# Designing a minibinder for a phage associated protein

The target is a phage associated protein from Pseudomonadota.

Target sequence: MVEAKIFILYGAANKGKSTTLNTLFNQICWKFSKFLVFFERHGNGLDFVAVFDHEGQRIGFYSSGDNEYEVRRNLYKLYSHNCDFIFGTSRTRGGSCDAVGCYAELLHGDVNIINWCEKFEPTDEDNERAVKELFKSFKNIINEL

Starting binder: NYVSVLIETVEVGDKKYFIIVLADKDKGVNSPDNLLDVDVIDITTEKATSFTINLGKPKSDFKDDKELVEYIKEEIKKQ

Modelled complex:
């Protein structure tokens, strides 16, 4: 069984993907802030890139993934930080999700390392559901259940 | 784009905060025109709520990181 290395929150624009990734980041910082080694805020809103280093494993985050160029730029940035695991976003179809697939194929030879989490609605309830799912994946990576 | 130039955990009263001090990536870090922002995450509880402080001051206004951190702690008290 192939373990996932890339965790993508996907959905249409304005479904709350960036908000969800920001909430996830804040919750991770509650217990794991000492592992944060890189943070960059993009634009004038919620978009960011972050890298945690836990015992030599690097876990990268990007929140902006509404088009192919954002996804490629963010994946390249996280690759330059030697990330072993990635949490990010994309649209449901088109260039942004294709860029995630290309990255997985080129670097791992396998798109099955991508775990896709759908974002359905821009509601607090759907945000909390997605955060819980992604935070569970993060805790599993660092063996902190 | 803003990049982190200082990351610290601080205590103010009963609360514990994780602060990320941000500077404009396209200006020099020590430029007097590079006014700092601070992302503040209240990590006292699992809610981990957050806010941003626009300091309105460059890093060059501070002698060292310790002075900057103490200034930020005072700004947090105003929230």
């Amino acid at each position: 069984m192939v373990e996932a290395k890339i965790f993508i929150l996907y959905g249409a624009a304005n479904k709350g993907k960036s908000t969800t990734l920001n909430t996830l980041f804040n919750q991770i910082c509650w217990k794991f802030s000492k592992f944060l080694v890189f943070f960059e805020r993009h634009g004038n809103g919620l978009d960011f890139v972050a890298v945690f280093d836990h015992e030599g494993q690097r876990i990268g985050f990007y929140s902006s993934g509404d088009n192919e160029y954002e996804v490629r730029r963010n994946l390249y940035k996280l690759y330059s930080h030697n990330c072993d695991f990635i949490f990010g976003t994309s649209r449901t179809r088109g260039g942004s999700c294709d860029a995630v697939g290309c990255y997985a194929e080129l670097l791992h030879g396998d798109v099955n390392i991508i775990n896709w989490c759908e974002k359905f609605e821009p509601t607090d309830e759907d945000n909390e559901r997605a955060v819980k799912e992604l935070f569970k994946s993060f805790k599993n990576i660092i063996n902190e259940l | 784009n803003y990049v982190s130039v200082l990351i610290e955990t601080v205590e103010v009263g009963d609360k514990k905060y994780f602060i990320i001090v941000l500077a404009d990536k396209d200006k020099g870090v020590n430029s007097p025109d590079n006014l700092l922002d601070v992302d503040v995450i209240d990590i006292t509880t699992e809610k981990a709520t957050s806010f941003t402080i626009n300091l309105g001051k460059p890093k060059s206004d501070f002698k060292d990181d310790k002075e900057l951190v103490e200034y930020i702690k005072e700004e947090i008290k105003k929230q």

None of these binders has been made or tested, so every structure and binding effect here is a prediction.

## Around the target's F39 and R41

What would you expect I20K, L22I and K25R to do to the starting binder's affinity?

Probably weaken it greatly, so the starting binder remains the reference, the best design so far. On its second strand, I20 rests against the target's F25 and F39, whereas lysine reaches only F39. The binder's I22 and R25 keep their predecessors' contacts, but its S4 loses both hydrogen bonding and packing with the target's F39. A charge in this aromatic patch may unsettle the neighbouring strand.

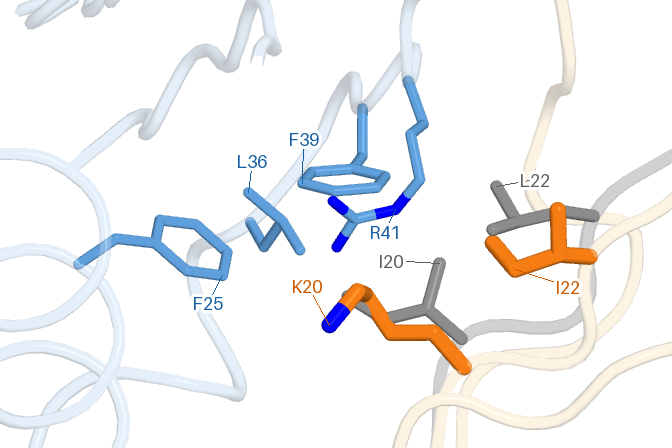
I20K and L22I near the target's F25, L36, F39 and R41, with old side chains gray, new ones orange and target residues blue. Here and below, any dashes link polar atoms that lie close in one sampled model; a bond that most other predictions lack is treated as absent in the text.

If I20Y, T45M and S50Y were the only differences from the reference, would predicted binding remain the same?

No, it would fall sharply, and the model cannot place the binder reliably. In the reference, I20 meets the target's F25 and F39, T45's backbone hydrogen-bonds to the target's W30, and S50 to its N26. All the replacements are larger, so crowding is a plausible cause.

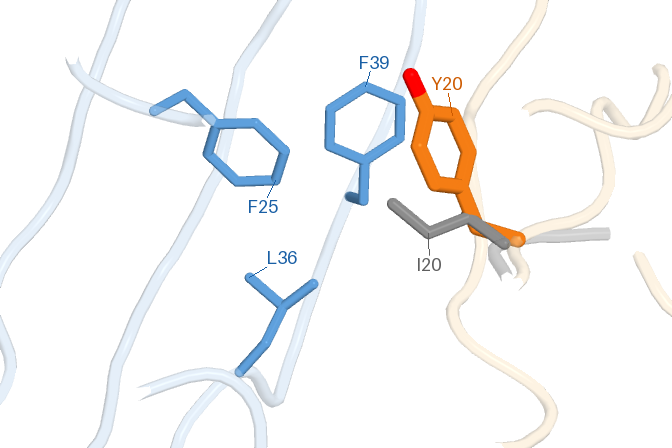
I20Y laid onto the reference pose, beside the target's F25, L36 and F39.

Should I expect Y2K and D24E to boost binding?

Yes, a boost is predicted, and this design becomes the reference. Binder position 2, on the first strand, pairs with the target's R41 through its backbone, which lysine does just as tyrosine did. Neither acid at binder position 24 holds a steady contact. The binder's K25 now also lies against its salt-bridge partner, the target's E40, while T45 loses its hydrogen bond to the target's W30. These small shifts do not clearly explain the gain.

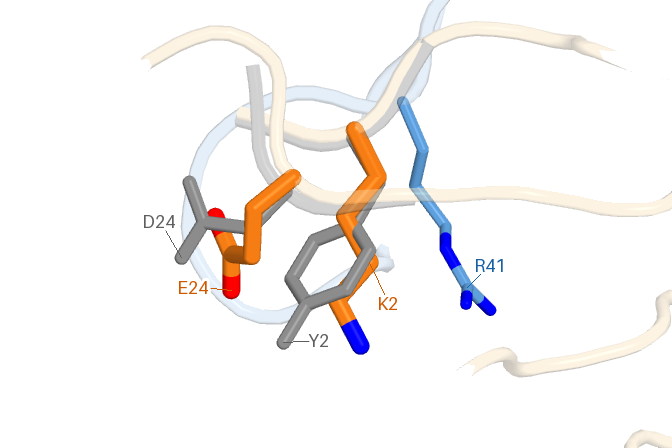
Y2K and D24E, shown with the target's R41.

Are L22Y and E46I likely to make the binder stickier?

No, likely far less sticky. The binder's L22 sits against the target's F39, but tyrosine only grazes F39 and R41, and the binder's K25 stops packing against the target's E40. In a binder loop, I46 keeps glutamate's contact with the target's W30 and adds Q27 and F135. Touching more of the target there evidently does not offset what is lost.

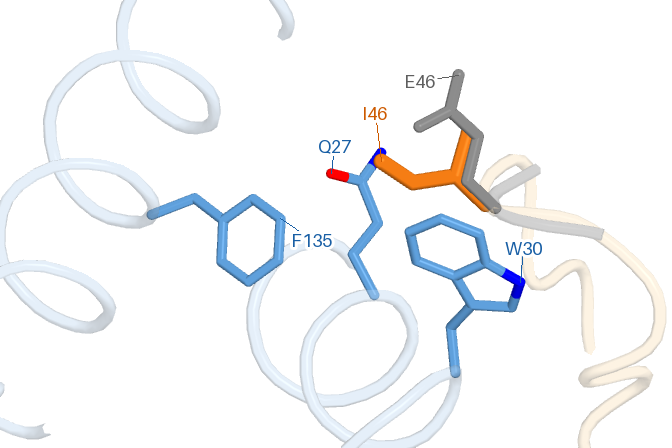
E46I among the target's Q27, W30 and F135.

## Along the target helix from N26 to S33

How would you expect I43M and T45K to affect binding strength?

They would probably weaken it a great deal. Like isoleucine, the binder's M43 covers the target's C29 and W30. Both new loop residues form backbone hydrogen bonds to that tryptophan, and the binder's K47 gains a salt bridge with the target's E128. However, the binder's A48 loses its backbone hydrogen bond to the target's N26 and its contact with Q27, suggesting that the loop settles less favorably.

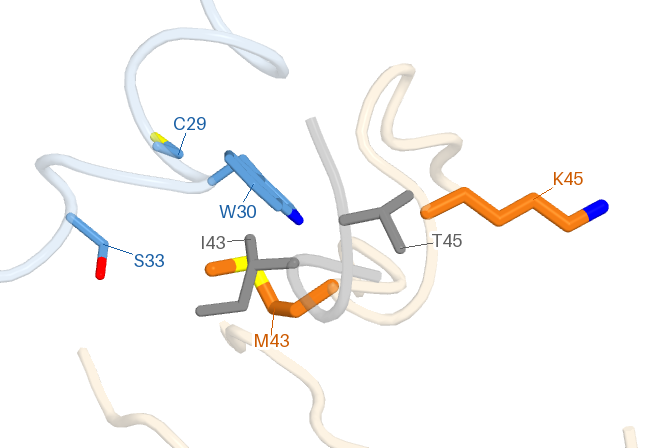
I43M and T45K beside the target's C29, W30 and S33.

With only I41V and E46D changed, would modelled binding hold steady?

No, it would decrease. On the binder's third strand, I41 spans the target's F25, N26 and C29, while the shorter valine reaches only N26. The binder's D46 still meets the target's W30, and T45 regains its hydrogen bond there, but K25 and A48 lose packing against the target's E40 and Q27 respectively. Neither substitution can be blamed alone.

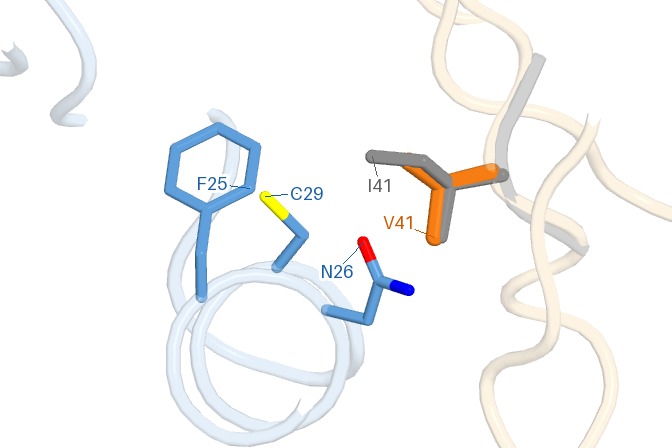
I41V facing the target's F25, N26 and C29.

Should I expect a gain in binding from F18S and L22E?

No, expect about the same, and the reference stays. The binder's F18, on the second strand, covers the target's C29, S33 and L36, whereas serine merely brushes S33. The binder's E22 still lies against the target's F39, perhaps using the nonpolar stem of its side chain. The contacts do not explain why losing a whole aromatic ring costs so little.

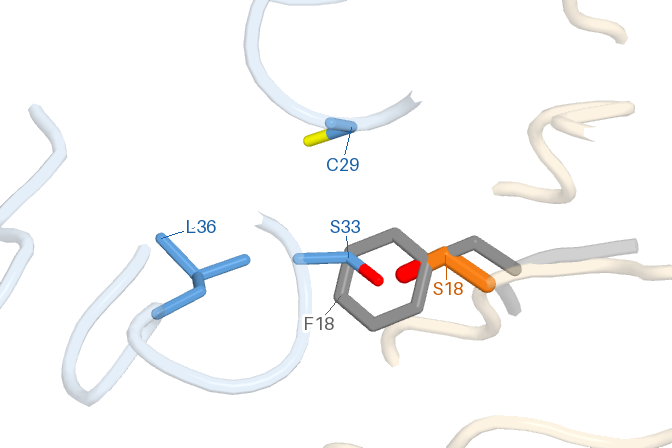
F18S near the target's C29, S33 and L36.

Is the binder likely to be stickier with L22K and I43P?

No, likely much less sticky, and it docks differently. Binder position 22 leaves the target's F39, with the lysine now hydrogen-bonding to S33 and the backbone of W30. Binder position 43 gives up the target's C29 and W30 and only skims V37. Proline restricts the backbone and lacks an amide hydrogen, so it may distort the loop that held the helix.

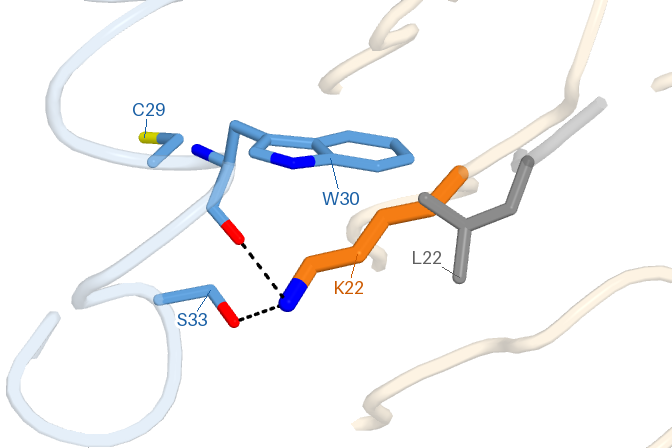
L22K with the target's C29, W30 and S33, the old binder laid onto the new pose.

What do you expect L22I, D37E and A48N to do to affinity?

Probably lower it steeply, as no dependable complex emerges. In the reference, L22 touches the target's F39, D37 has no steady partner, and A48 tucks against the target's N26 and Q27. Asparagine may be too large for that close approach, though the other substitutions could contribute.

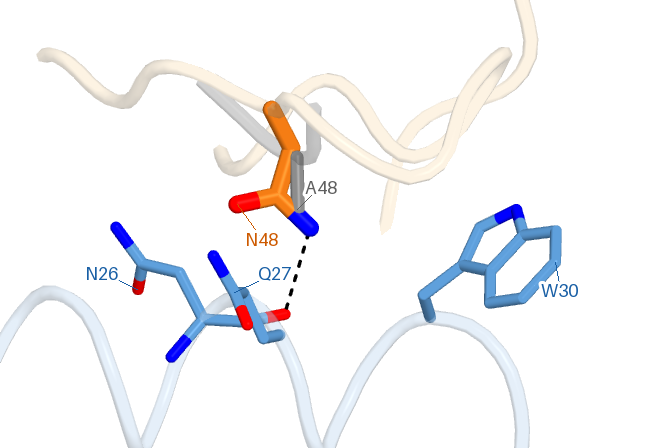
A48N beside the target's N26, Q27 and W30.

If T45I and E46H were the only changes, would computed binding stay the same?

No, it would drop substantially. The binder's I45 makes a backbone hydrogen bond to the target's W30, which threonine only grazes, and H46 keeps glutamate's contact with that ring. Yet the binder's A48 loses its hydrogen bond to the target's N26 and its contact with Q27, and K25 loses packing against the target's E40. Bonding to the tryptophan seems insufficient when the rest of the loop loosens.

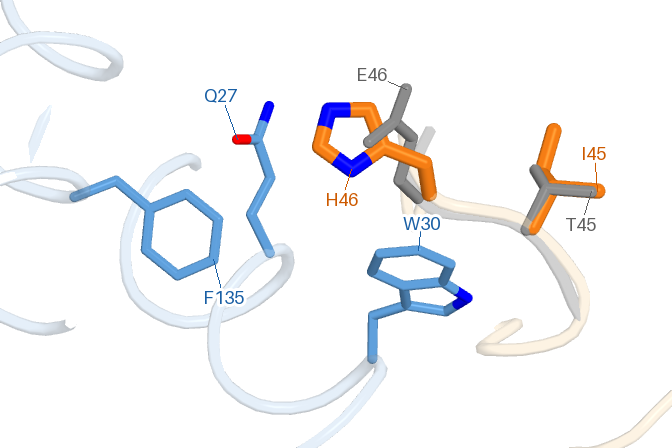
T45I and E46H near the target's Q27, W30 and F135.

Should I expect D37N, I43V and S50N to improve binding?

No, expect a large decline. Binder position 37 still has no steady contact, and V43 still meets the target's C29 and W30. On the binder's fourth strand, N50 keeps serine's hydrogen bond to the target's N26 and also presses against it. The binder's A48 again loses its hydrogen bond to N26 and its contact with Q27, possibly displaced by the larger neighbour.

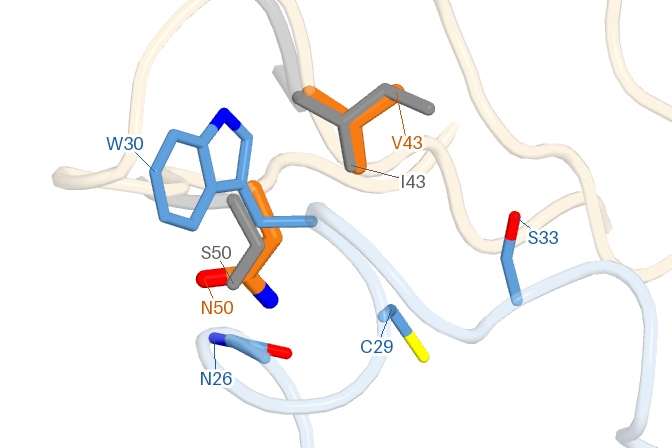
I43V and S50N along the target's N26, C29, W30 and S33.

Are D39E and I41T likely to give a stickier binder?

No, likely a less sticky one. On the binder's third strand, E39 preserves aspartate's salt bridge with the target's R41 and adds contact with its F39. But the binder's T41 hardly reaches the target's N26, where isoleucine also covered F25 and C29. The binder's I43 slips off C29 and its A48 loosens, although T45 regains its hydrogen bond to the target's W30. A polar hydroxyl may suit this largely nonpolar spot poorly.

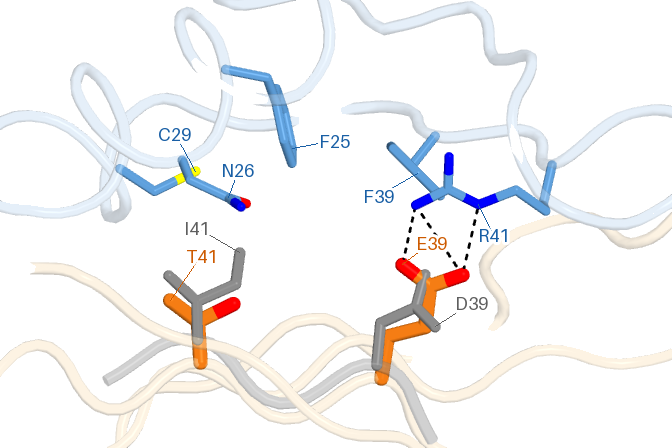
D39E and I41T with the target's F25, N26, C29, F39 and R41.

## The paired strands and their neighbours

What effect on binding would you expect from V3E, D39N and E46Q?

Probably a severe weakening, with the binder's position left uncertain. In the reference, V3 touches the target's F38, D39 forms a salt bridge with its R41, and E46 lies against its W30. Neutral asparagine cannot keep that salt bridge, which is one possible cause.

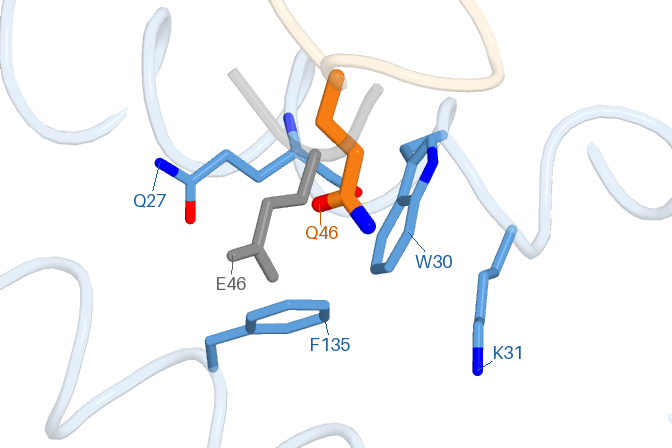
E46Q laid onto the reference pose, near the target's Q27, W30, K31 and F135.

If only S4R and F18H set a design apart from the reference, would predicted binding be unchanged?

No, it would be far lower, and no trustworthy arrangement is found. The binder's S4 hydrogen-bonds to the backbone of the target's F39, while F18 covers the target's C29, S33 and L36. Since a design with serine at binder position 18 holds up, suspicion leans toward the long arginine crowding the strand pairing.

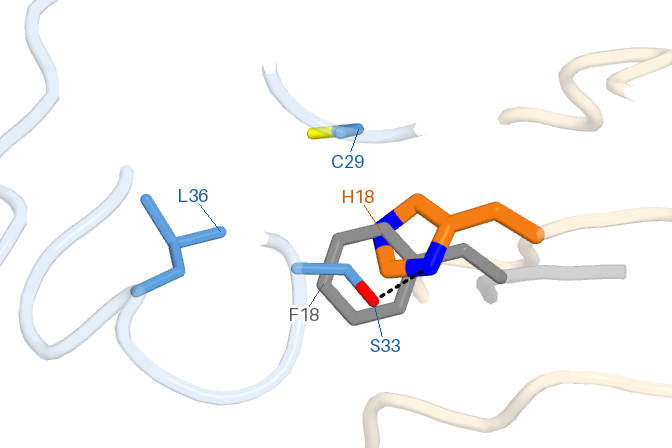
F18H beside the target's C29, S33 and L36.

Should I expect V3E, S4N and I41V to strengthen binding?

Yes, a gain is predicted, and this design becomes the new reference. The binder's E3 keeps valine's contact with the target's F38, despite the like charge of the target's E40 nearby. The binder's N4 keeps serine's hydrogen bonds to the backbone of the target's F39 but loses the packing. The binder's V41 again reaches only the target's N26. The contacts offer no clear reason for the gain. V3E and I41V each appear in an earlier, weaker design, so their context seems to matter.

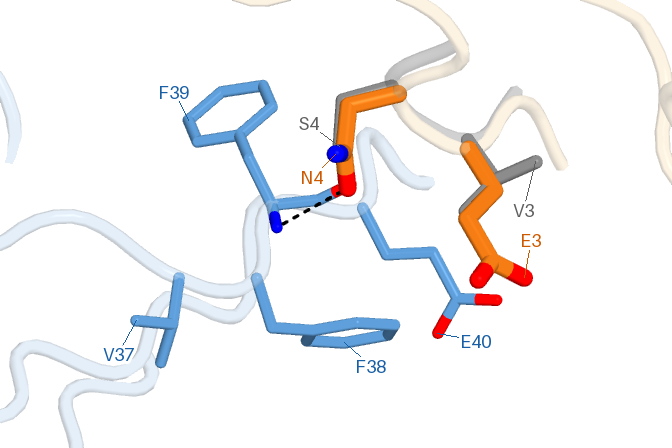
V3E and S4N alongside the target's V37, F38, F39 and E40.

Would F18L and V41A be likely to make the binder stickier?

No, likely far less sticky. The binder's L18 keeps the target's C29 and S33 but misses L36, and A41 scarcely reaches the target's N26, which valine rests against. Given the earlier tolerance of serine at binder position 18, alanine may be the costlier change, leaving too little side chain against the helix.

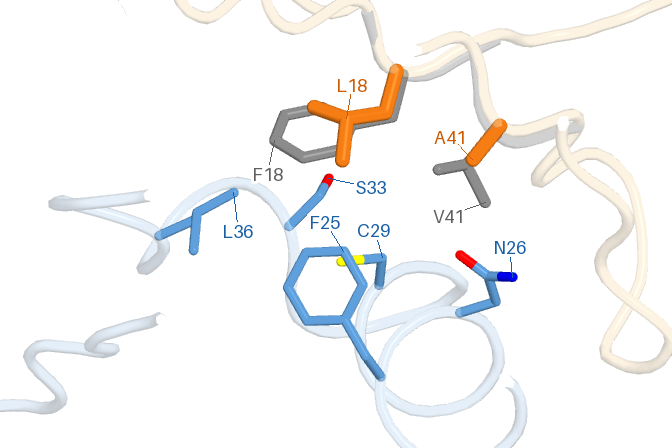
F18L and V41A opposite the target's F25, N26, C29, S33 and L36.

What would you expect of binding strength after K2Q and T45F?

Probably a large loss, with no convincing bound structure. The binder's K2 pairs with the target's R41 through backbone atoms that glutamine also has. Its T45 lies just within reach of the target's W30, so a bulky phenylalanine in this loop is the likelier problem, though that is not isolated.

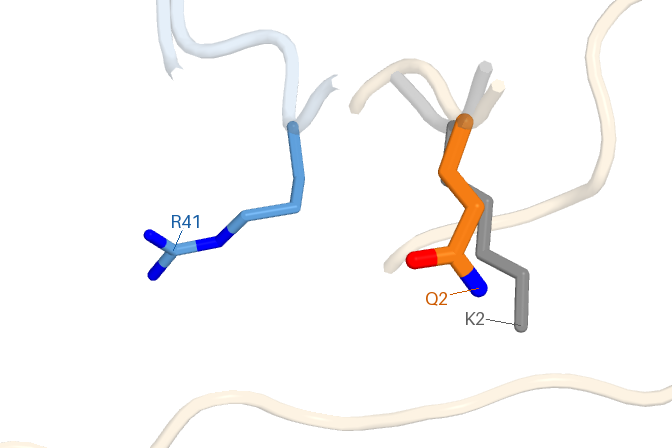
K2Q next to the target's R41.

Were N4S, I43V and A48L the only differences, would expected binding remain the same?

No, it would decrease greatly, and the docking becomes unreliable. Serine at binder position 4 supports pairing with the target's F39 in earlier references. That points more toward the loop, where valine shortens the side chain against the target's C29 and W30, and leucine may not fit where alanine meets its N26.

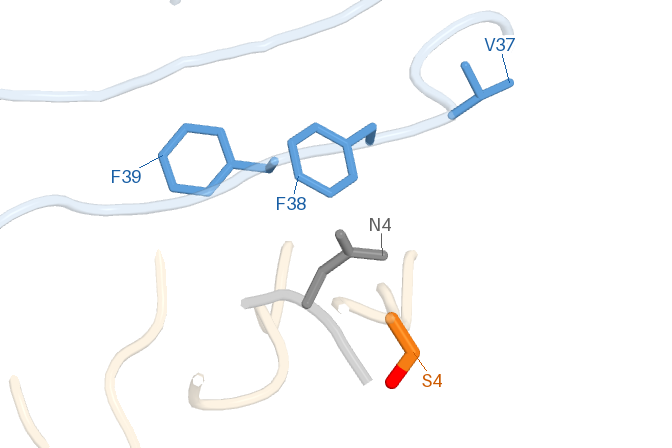
N4S laid onto the reference pose, beside the target's V37, F38 and F39.

Should I expect F18I, L22V and K25E to boost binding?

No, expect a steep decline, with no credible placement on the target. The binder's F18 and L22 give way to smaller side chains, facing the target's C29, S33 and L36 and its F39 and R41 respectively. K25E also turns a salt bridge with the target's E40 into a likely repulsion, which may outweigh any attraction to the target's nearby K77.

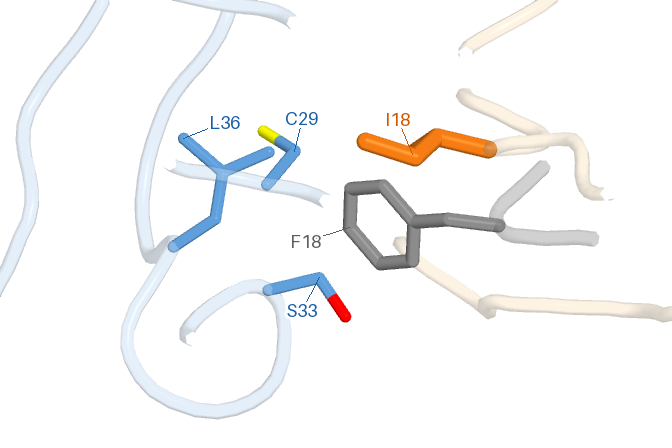
F18I near the target's C29, S33 and L36.

## What this target wants

The best design overall carries Y2K, V3E, S4N, D24E and I41V. It has a confidently modelled interface and is predicted to bind far better than the starting binder.

Final binder: NKENVLIETVEVGDKKYFIIVLAEKDKGVNSPDNLLDVDVVDITTEKATSFTINLGKPKSDFKDDKELVEYIKEEIKKQ

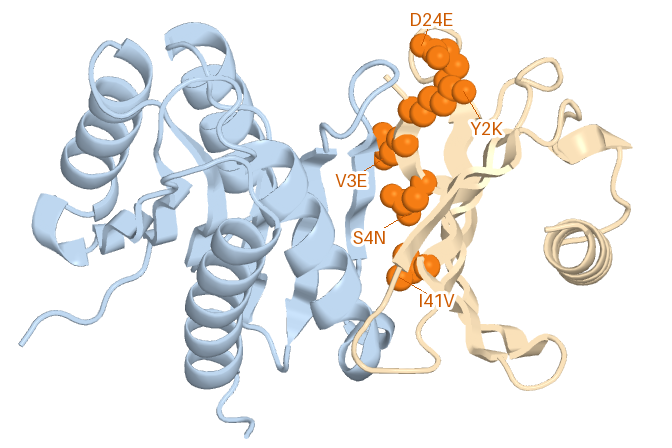
The whole final complex, with the target pale blue, the binder pale orange and side chains that differ from the start as orange spheres.

No substitution is tested alone, so these preferences are inferences. The predictions favor a first strand whose positions 2 and 4 pair with the backbone of the target's R41 and F39. Tyrosine or lysine serves at binder position 2, and compact, polar serine or asparagine at 4.

They favor nonpolar side chains across the target's F25, C29, W30, L36 and F39, supplied by the binder's I7, F18, I20, L22 and I43, with valine or isoleucine at binder position 41 against the target's N26. Binder positions 18 and 22 show some latitude, tolerating serine and glutamate together.

Complementary charges are favored too: the binder's K25 for the target's E40, and its D37 and D39 for the target's R41. Against the helix, the predictions favor a small A48 and S50 at the target's N26, with the binder's T45 and E46 retained near its W30.

They disfavor lysine or tyrosine at binder position 20, arginine at 4, an acid at 25, alanine or threonine at 41, replacing I43, and added bulk at 45, 48 or 50. Extra contacts with the target's W30 or its surroundings do not by themselves bring stronger predicted binding.